The target, a DUF2007 domain-containing protein from Candidatus Thermoplasmatota: MAYAIFEIKKENENIVDEIKKDDLVSRQSIWTRDAKSLGIEGNSIFLKIEGDEEAIKKAEEILKEKAKKLEGGEKEKVNEKFIADEEKASEGIGFIFG
The starting binder, a 79-residue minibinder: SDEYRRAYLRRAIEVLEILLEILENRGRDRSYEGRDAISEAERLIIQMRRWLREGGSEEYFEFLRYRVRKLIRIIMAIL

A model of the two together, with the target as the first chain:
């Protein structure tokens, strides 16, 4: 299992609908967050895809110039924000189930 | 076992369908995070039903289970 993170400018946000409709890519884990939700400056949308490398490559082709595929340290830093967002949710569940 | 995997997926579908109804009733489809979770749930239910209908790899089952766990955590934070 692999993952990729794409930064999408607000003006191109509708491309996310195309990603979610693709037969191959729609079978992967797909999560989006705006920059504010992740505590990142700007108004970009961040798209995280987890699954097969083939599906990630297909997503990159669909996105083309409308998104920047994050790499290296930038990819890792944004991924940490996604994980932190998930961990906040787990903390809430812990309160409910004790 | 295959019996366990099928039982898990059937229960996961039931739980997600209930959660989707709750999200809709509470208007969570009006937020970006809510719409995103609803989309993941709908896609996941389709894929779990496909696995139940056609069978699938154990590896893909584990991926579906991972997605169910993550999705439920996120939905519970949104409710």
């Amino acid at each position: 299992m692999a993952y990729a993170i794409f930064e999408i400018k607000k003006e191109n946000e509708n491309i996310v609908d195309e990603i979610k409709k693709d037969d191959l890519v729609s079978r992967q884990s797909i999560w989006t967050r705006d920059a504010k939700s992740l505590g990142i400056e700007g108004n970009s949308i961040f798209l995280k895809i987890e699954g097969d490398e083939e599906a990630i490559k297909k997503a990159e082709e669909i996105l083309k110039e409308k998104a920047k595929k994050l790499e290296g340290g930038e990819k890792e830093k944004v991924n940490e924000k996604f994980i932190a967002d998930e961990e906040k949710a787990s903390e809430g569940i812990g309160f409910i189930f004790g | 076992s295959d019996e366990y995997r099928r039982a898990y997926l059937r229960r996961a579908i039931e739980v997600l369908e209930i959660l989707l109804e709750i999200l809709e009733n509470r208007g969570r489809d009006r937020s970006y995070e809510g719409r995103d979770a609803i989309s993941e749930a709908e896609r996941l239910i389709i894929q779990m039903r496909r696995w139940l209908r056609e069978g699938g790899s154990e590896e893909y089952f584990e991926f579906l289970r991972y997605r169910v766990r993550k999705l439920i955590r996120i939905i519970m934070a949104i409710l």

The site centres on a target strand running from S29 to D34, with W31 exposed in the middle. Around it lie basic residues (K20, R27, R33, K48), acidic ones (E50, D85, E86) and a loop patch near M1, Q28 and G51. The starting binder covers this surface mainly with its helices 2 and 3. Structures and binding effects alike are computed here, not measured, and they could be wrong.

Q: Trial 1 makes three mutations in the parent sequence, Q47N+F63L+I74T, one on helix 2 and two on helix 3. What happens when all three side chains get smaller?

A: The trio is far inferior by the score, so the parent sequence stays. Binder F63 packs against target M1, Q28, E50 and G51, while L63 keeps only Q28. Binder I74 touches target W31 and E86, and T74 keeps only W31. N47 still rests on target R27, as Q47 does. The likely cost is lost packing area, though the trial can't say which mutation matters most.

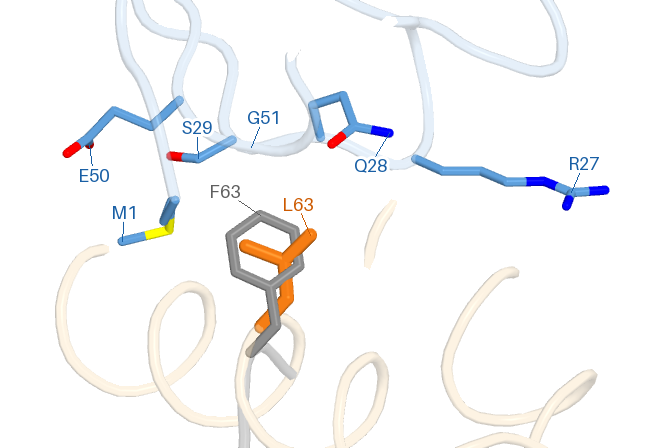
Binder F63L, with target M1, R27, Q28, S29, E50 and G51; the old side chain is gray, the new one orange and the target blue. Dashes in these pictures mark polar contacts in a single prediction; some don't hold up in repeat predictions, and the text doesn't count them.

Q: Trial 2 is R73Y, on helix 3. The arginine lies against target S90. Can an aromatic ring take its place?

A: It is predicted to bind more weakly, and the mutation is dropped. Y73 leaves target S90 and packs on D85 instead. Nearby, binder Y60 loses its H-bond to the backbone of target R27, and F63 loses its packing on E50. Perhaps the bulky ring disturbs its neighbours, but the contacts don't prove it.

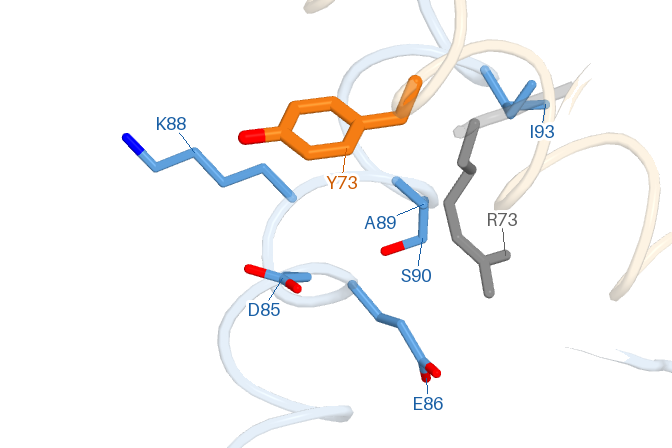
Binder R73Y, with target D85, E86, K88, A89, S90 and I93.

Q: Trial 3 is E40Q+Q47I+R67M. Two charged side chains and one polar one become neutral or greasy. What do they do in the parent sequence, and can they be spared?

A: Together these mutations are predicted to be very harmful, and the parent sequence is kept. In it, binder E40 packs on target W31, Q47 on R27, and R67 lies on S29 while its side chain H-bonds to the backbone of R27 and Q28. The variant gives no pose worth trusting, so its new contacts can't be read. Methionine can't replace arginine's H-bonds, which may be part of the loss.

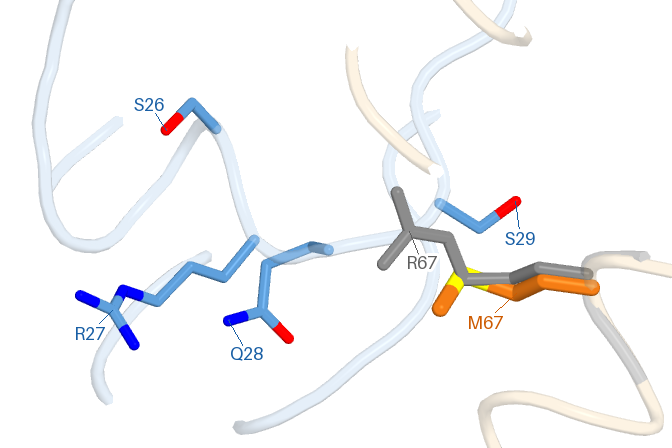
Binder R67M, with target S26, R27, Q28 and S29.

Q: Trial 4 is Y32T+F63S+R73F. Two aromatic side chains shrink to small polar ones, and an arginine becomes aromatic. How does the parent sequence take it?

A: Badly: the variant is far inferior by the score and isn't carried forward. Binder Y32 packs on target T32, R33 and I45, F63 on the M1, Q28, E50 and G51 patch, and R73 on S90. No reliable pose comes back to show what replaces them. Threonine and serine offer much less surface to pack, a plausible reason, but the three effects can't be separated.

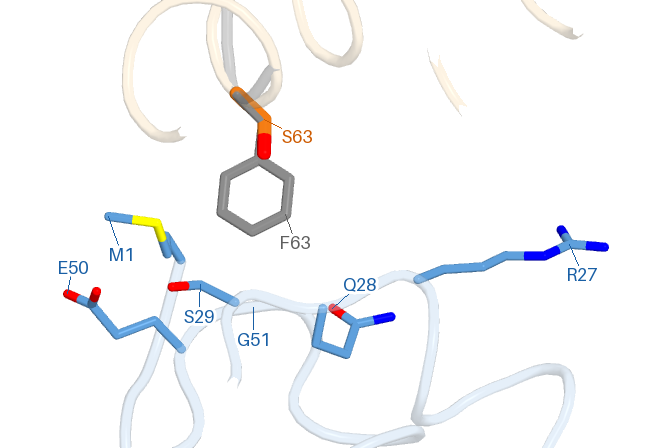
Binder F63S, the variant laid onto the earlier design's pose, with target M1, R27, Q28, S29, E50 and G51.

Q: Trial 5 is a single mutation, R67S, on helix 3. How much can rest on one arginine?

A: A great deal, it seems: R67S alone is predicted to bind far more weakly, and the parent sequence stands. The arginine's side chain H-bonds to the backbone of target R27 and Q28 and packs on S29. With serine the pose is no longer dependable. The inference is that serine is too short to reach what arginine reaches.

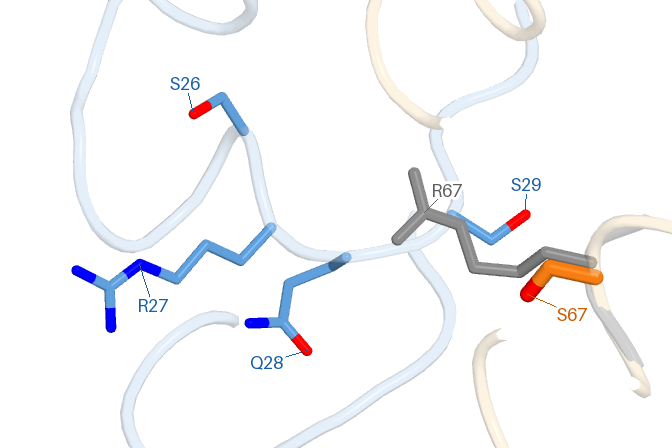
Binder R67S, with target S26, R27, Q28 and S29.

Q: Trial 6 is Y32L, on helix 2. The tyrosine packs on target T32, R33 and I45. What if it gives up its ring and hydroxyl but stays greasy?

A: Y32L is superior by the score and enters the parent sequence. L32 still packs on target T32 and R33, now touching D34 rather than I45. Binder R43 also gains a side-chain H-bond to the backbone of target S26. Leucine probably suits this spot because it is nonpolar and compact.

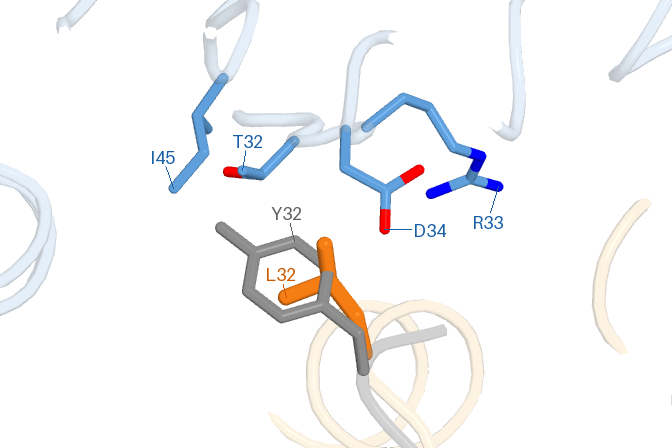
Binder Y32L, with target T32, R33, D34 and I45.

Q: Trial 7 is E58A, at a helix 3 position with no steady target contact. Does removing its charge matter?

A: It is predicted to be harmless, with no real change, so the parent sequence stays as it is. Neither E58 nor A58 holds a steady contact with the target, which fits the flat result.

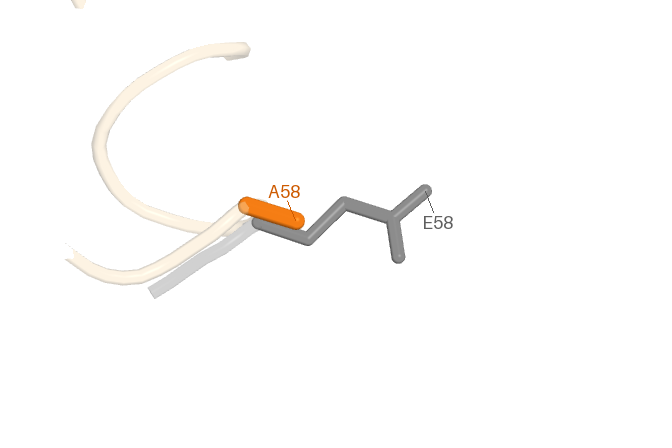
Binder E58A, with no target residue close enough to be drawn.

Q: Trial 8 is I46R+Q47D+A77R. Two arginines and an aspartate go in, at two neighbouring helix 2 positions and near the end of helix 3. What might they find?

A: The trio is predicted to bind more tightly, and all three mutations join the parent sequence. Binder I46 has no steady contact, whereas R46 H-bonds to target S26, both side chain and backbone. A77 only grazes target A89, whereas R77 forms a salt bridge with D85 and packs on K88 and A89, despite lying near the like charge of R33. D47 keeps its packing on target R27 but loses Q47's H-bond to S26. New polar and charged pairings may explain the gain, but no single mutation can claim it.

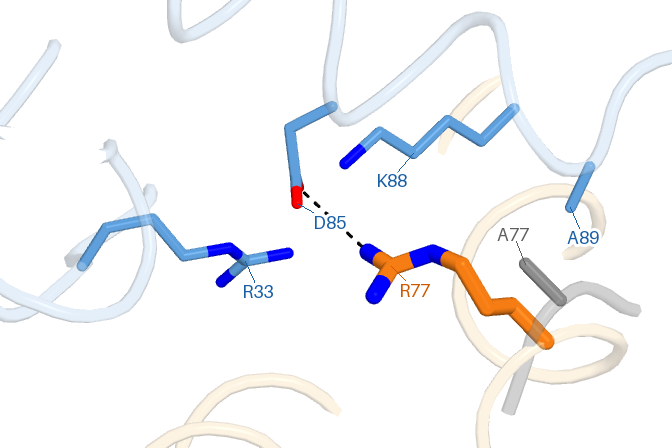
Binder A77R, with target R33, D85, K88 and A89.

Q: Trial 9 is A12I+Y66F+R73H. One mutation is on helix 1, where A12 packs on target F97, and two are on helix 3. Do they add up to anything?

A: Their sum is about level with the parent sequence, which is kept. I12 loses target F97, and F66 still packs on E50 but drops M1 and the H-bond to E50. H73 moves its packing from target S90 to A89 and H-bonds to the S90 backbone. Gains and losses may cancel, though the trio hides each one's share.

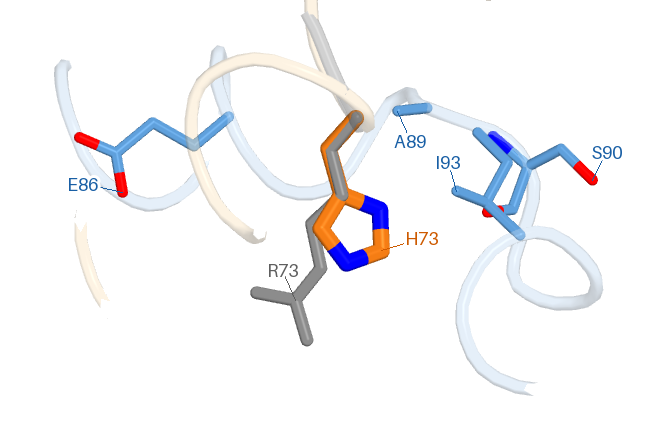
Binder R73H, with target E86, A89, S90 and I93.

Q: Trial 10 is M76L, late in helix 3, trading one greasy side chain for another. Does the shape matter here?

A: Not visibly: the mutation is predicted to be harmless and is not adopted. M76 has no steady contact with the target, and L76 merely brushes G92. So similar a swap at so quiet a position would be expected to change little.

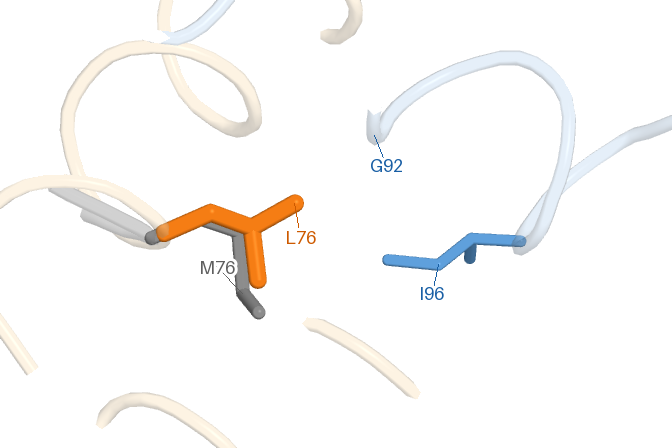
Binder M76L, with target G92 and I96.

Q: Trial 11 is D36F+E40F+R43E, all on helix 2. Two acids become aromatic and a base becomes an acid. What do the originals hold?

A: They hold a lot, and the variant is far inferior by the score; the parent sequence remains. Binder D36 makes salt bridges with target K20 and R33, H-bonds to T32, and packs on W31 and T32. E40 packs on target W31, and R43 on S26 and I30. The new pose is too uncertain to read. Losing D36's negative charge beside two basic residues is a likely part of the harm, but the mutations came together.

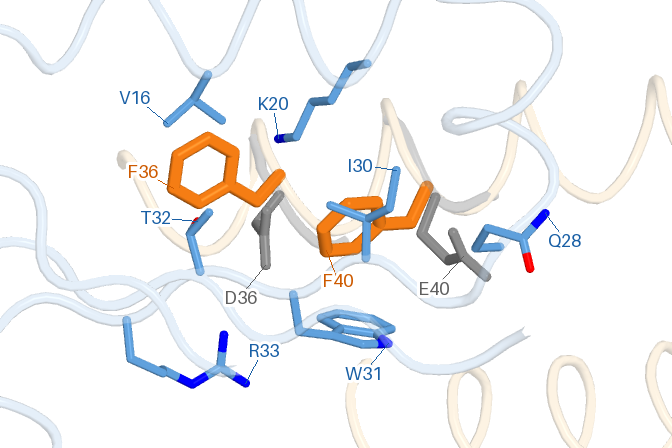
Binder D36F and E40F, the variant laid onto the earlier design's pose, with target V16, K20, Q28, I30, W31, T32 and R33.

Q: Trial 12 is G34Y+Y60E+L71A. Position 34 has no steady contact, Y60 barely reaches target R27, and L71 packs on W31. What does this mixture do?

A: It is superior by the score, and the three mutations enter the parent sequence. Y34 and E60 have no steady contact with the target, and A71 still packs on W31 despite its smaller size. Binder R43 regains side-chain H-bonds to the backbone of target S26 and Q28. That may help, but the contacts don't show which mutation is responsible.

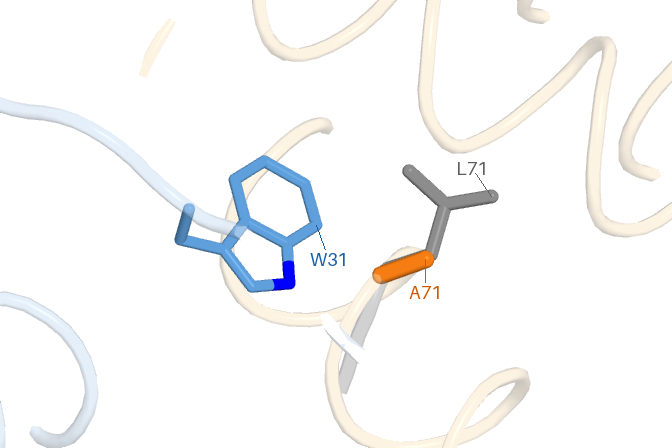
Binder L71A, with target W31.

Q: Trial 13 is E33V, on helix 2. The glutamate forms a salt bridge with target R33 but also sits near the like charge of D85. Is its charge needed?

A: Apparently not: E33V comes out about even, and the parent sequence keeps its glutamate. V33 loses the salt bridge yet still packs on target R33, while binder A71 loses its packing on W31. Relief from the repulsion with D85 may offset the lost attraction.

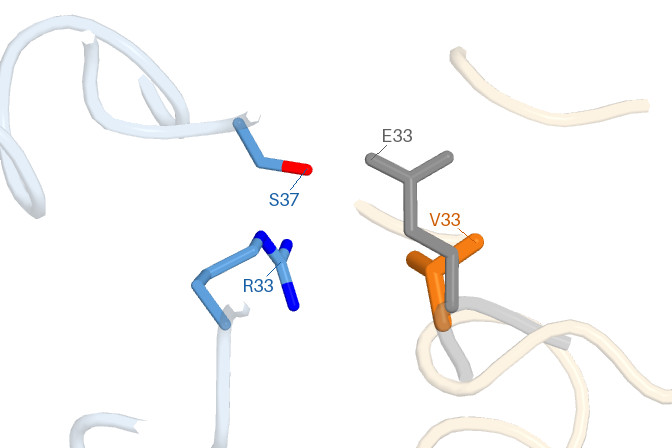
Binder E33V, with target R33 and S37.

Q: Trial 14 is I72A, on helix 3. The isoleucine packs on target F97. What does trimming it do?

A: Very little: the mutation is predicted to be harmless, and isoleucine stays in the parent sequence. A72 packs on target I93 instead of F97, and binder V15 lets go of I96, while R77 picks up packing on A89. This greasy edge of the site seems able to trade one contact for another.

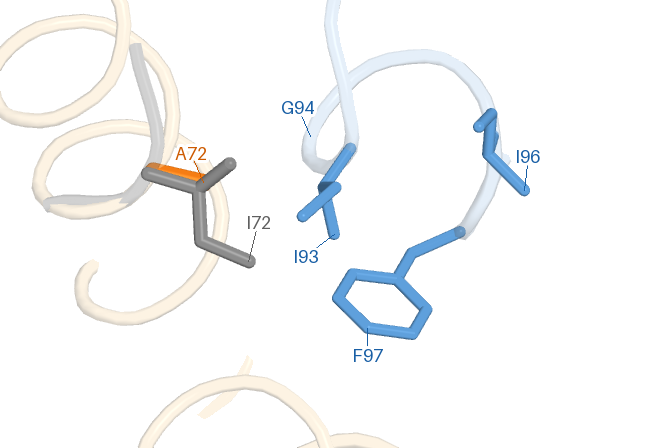
Binder I72A, with target I93, G94, I96 and F97.

Q: Trial 15 is L32K+R46Y+D47N, all on helix 2. L32 packs on target R33, D34 and I45, and R46 H-bonds to S26. What follows when these three change at once?

A: The trio is predicted to bind far more weakly, so the parent sequence stays. K32, Y46 and N47 all lack steady target contacts, and binder E33 loses its salt bridge with R33. A lysine in place of a greasy leucine, close to the positive target R33, is a plausible culprit, but it isn't isolated.

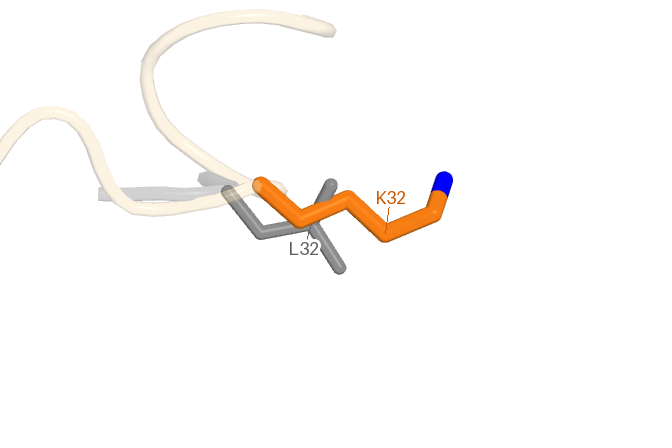
Binder L32K, the old binder laid onto the new pose, with no target residue close enough to be drawn.

Q: Trial 16 returns to M76L, now in a parent sequence that has changed since trial 10. Does the new background alter the answer?

A: No, the mutation is still neutral by the score, and M76 stays. Neither side chain has a steady target contact. Binder R77 gains packing on target A89, with no clear effect on the prediction.

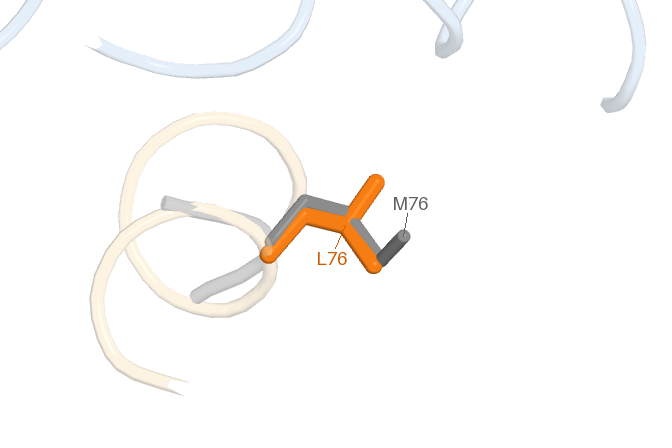
Binder M76L, with no target residue close enough to be drawn.

Q: Trial 17 is Y8W+E21Q+R49K. Y8, on helix 1, packs on target F97; the other two positions, on helices 1 and 2, have no steady contact. Does a larger ring help?

A: There is no meaningful difference, and the parent sequence is unchanged. W8 packs on target F97 just as Y8 does, and Q21 and K49 stay out of steady contact. One aromatic for another keeps the same kind of packing, which fits the result.

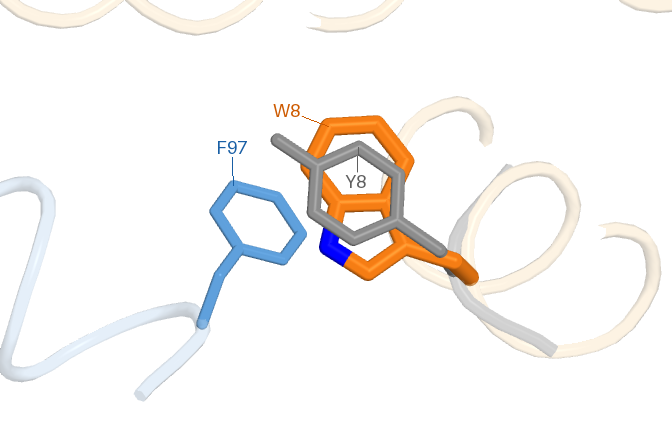
Binder Y8W, with target F97.

Q: Trial 18 joins three mutations already met, E33V+E58A+M76L. Do they behave differently in company?

A: They don't: the combination is predicted to be harmless, and none is carried forward. V33 only grazes target R33 and the salt bridge is gone; A58 stays clear of the target; L76 now packs on I96. Binder V15 loses I96 and A71 loses W31, while R77 gains A89. Small exchanges like these may simply balance.

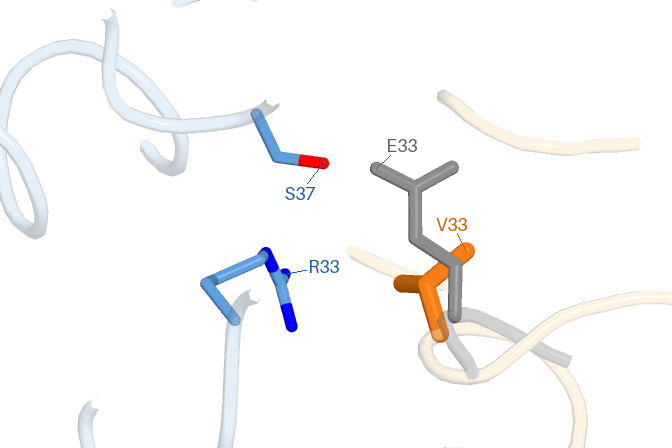
Binder E33V, with target R33 and S37.

Q: Trial 19 is E62R, a charge reversal on helix 3 at a position without steady target contact. Does the sign of the charge count there?

A: Hardly: E62R scores level with the parent sequence, which keeps E62. R62 has no steady target contact either. Binder R73 gains an H-bond to target S90 and V15 loses its packing on I96, with no net effect to see.

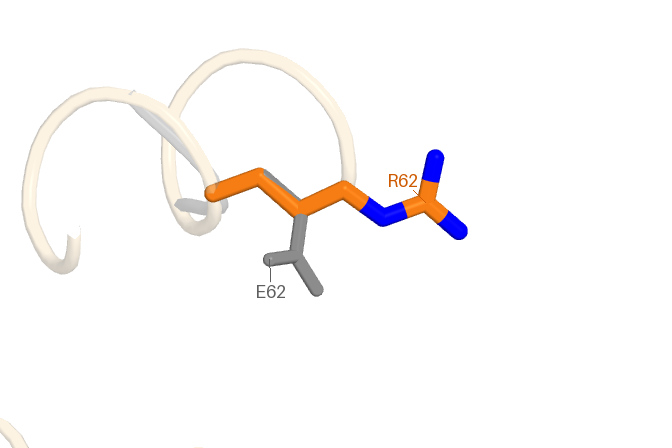
Binder E62R, with no target residue close enough to be drawn.

The best design overall is therefore the parent sequence as it has stood since trial 12, carrying Y32L, G34Y, I46R, Q47D, Y60E, L71A and A77R. It is predicted to bind far more tightly than the starting binder: SDEYRRAYLRRAIEVLEILLEILENRGRDRSLEYRDAISEAERLIRDMRRWLREGGSEEEFEFLRYRVRKAIRIIMRIL

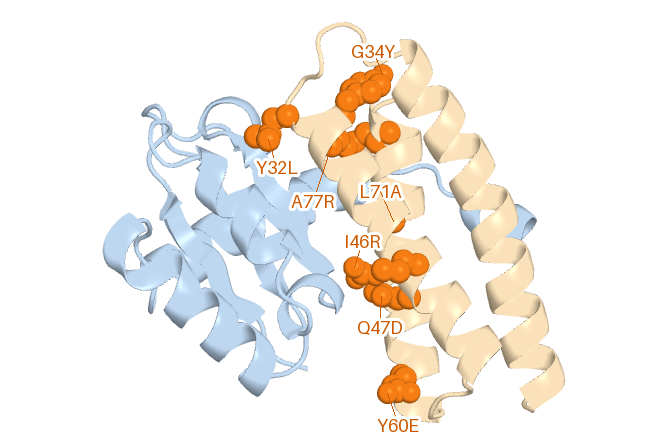
The whole final complex, with the target pale blue, the binder pale orange and the side chains that differ from the start as orange spheres.

What, then, does this target want from a binder? The predictions favor an arginine at position 67 above all, since serine there is very harmful on its own; its side chain holds the backbone of target R27. They favor a compact greasy side chain at 32: leucine beats tyrosine, while threonine and lysine appear only in groups that fail badly. Keeping F63 looks wise for the patch around target M1, Q28 and G51, as both groups that shrink it fare far worse, though neither isolates it. The same caution applies to D36, which pairs with target K20 and R33, and to E40 and R43 beside it.

Arginines at 46 and 77 are promising, reaching target S26 and D85, but their gain is shared with Q47D. At 71, alanine is enough to touch target W31, within a group that helps. Position 73 accepts arginine, and histidine in a neutral group, but tyrosine alone is worse. Positions 33, 58, 62, 72 and 76 tolerate the changes tried, so they are weak places to look for gains. Above all, the predictions advise against giving up the polar grip on the target's S26 to Q28 stretch, shrinking the greasy contacts at its centre, or setting positive charge near R33 without an acidic partner such as D85 in reach.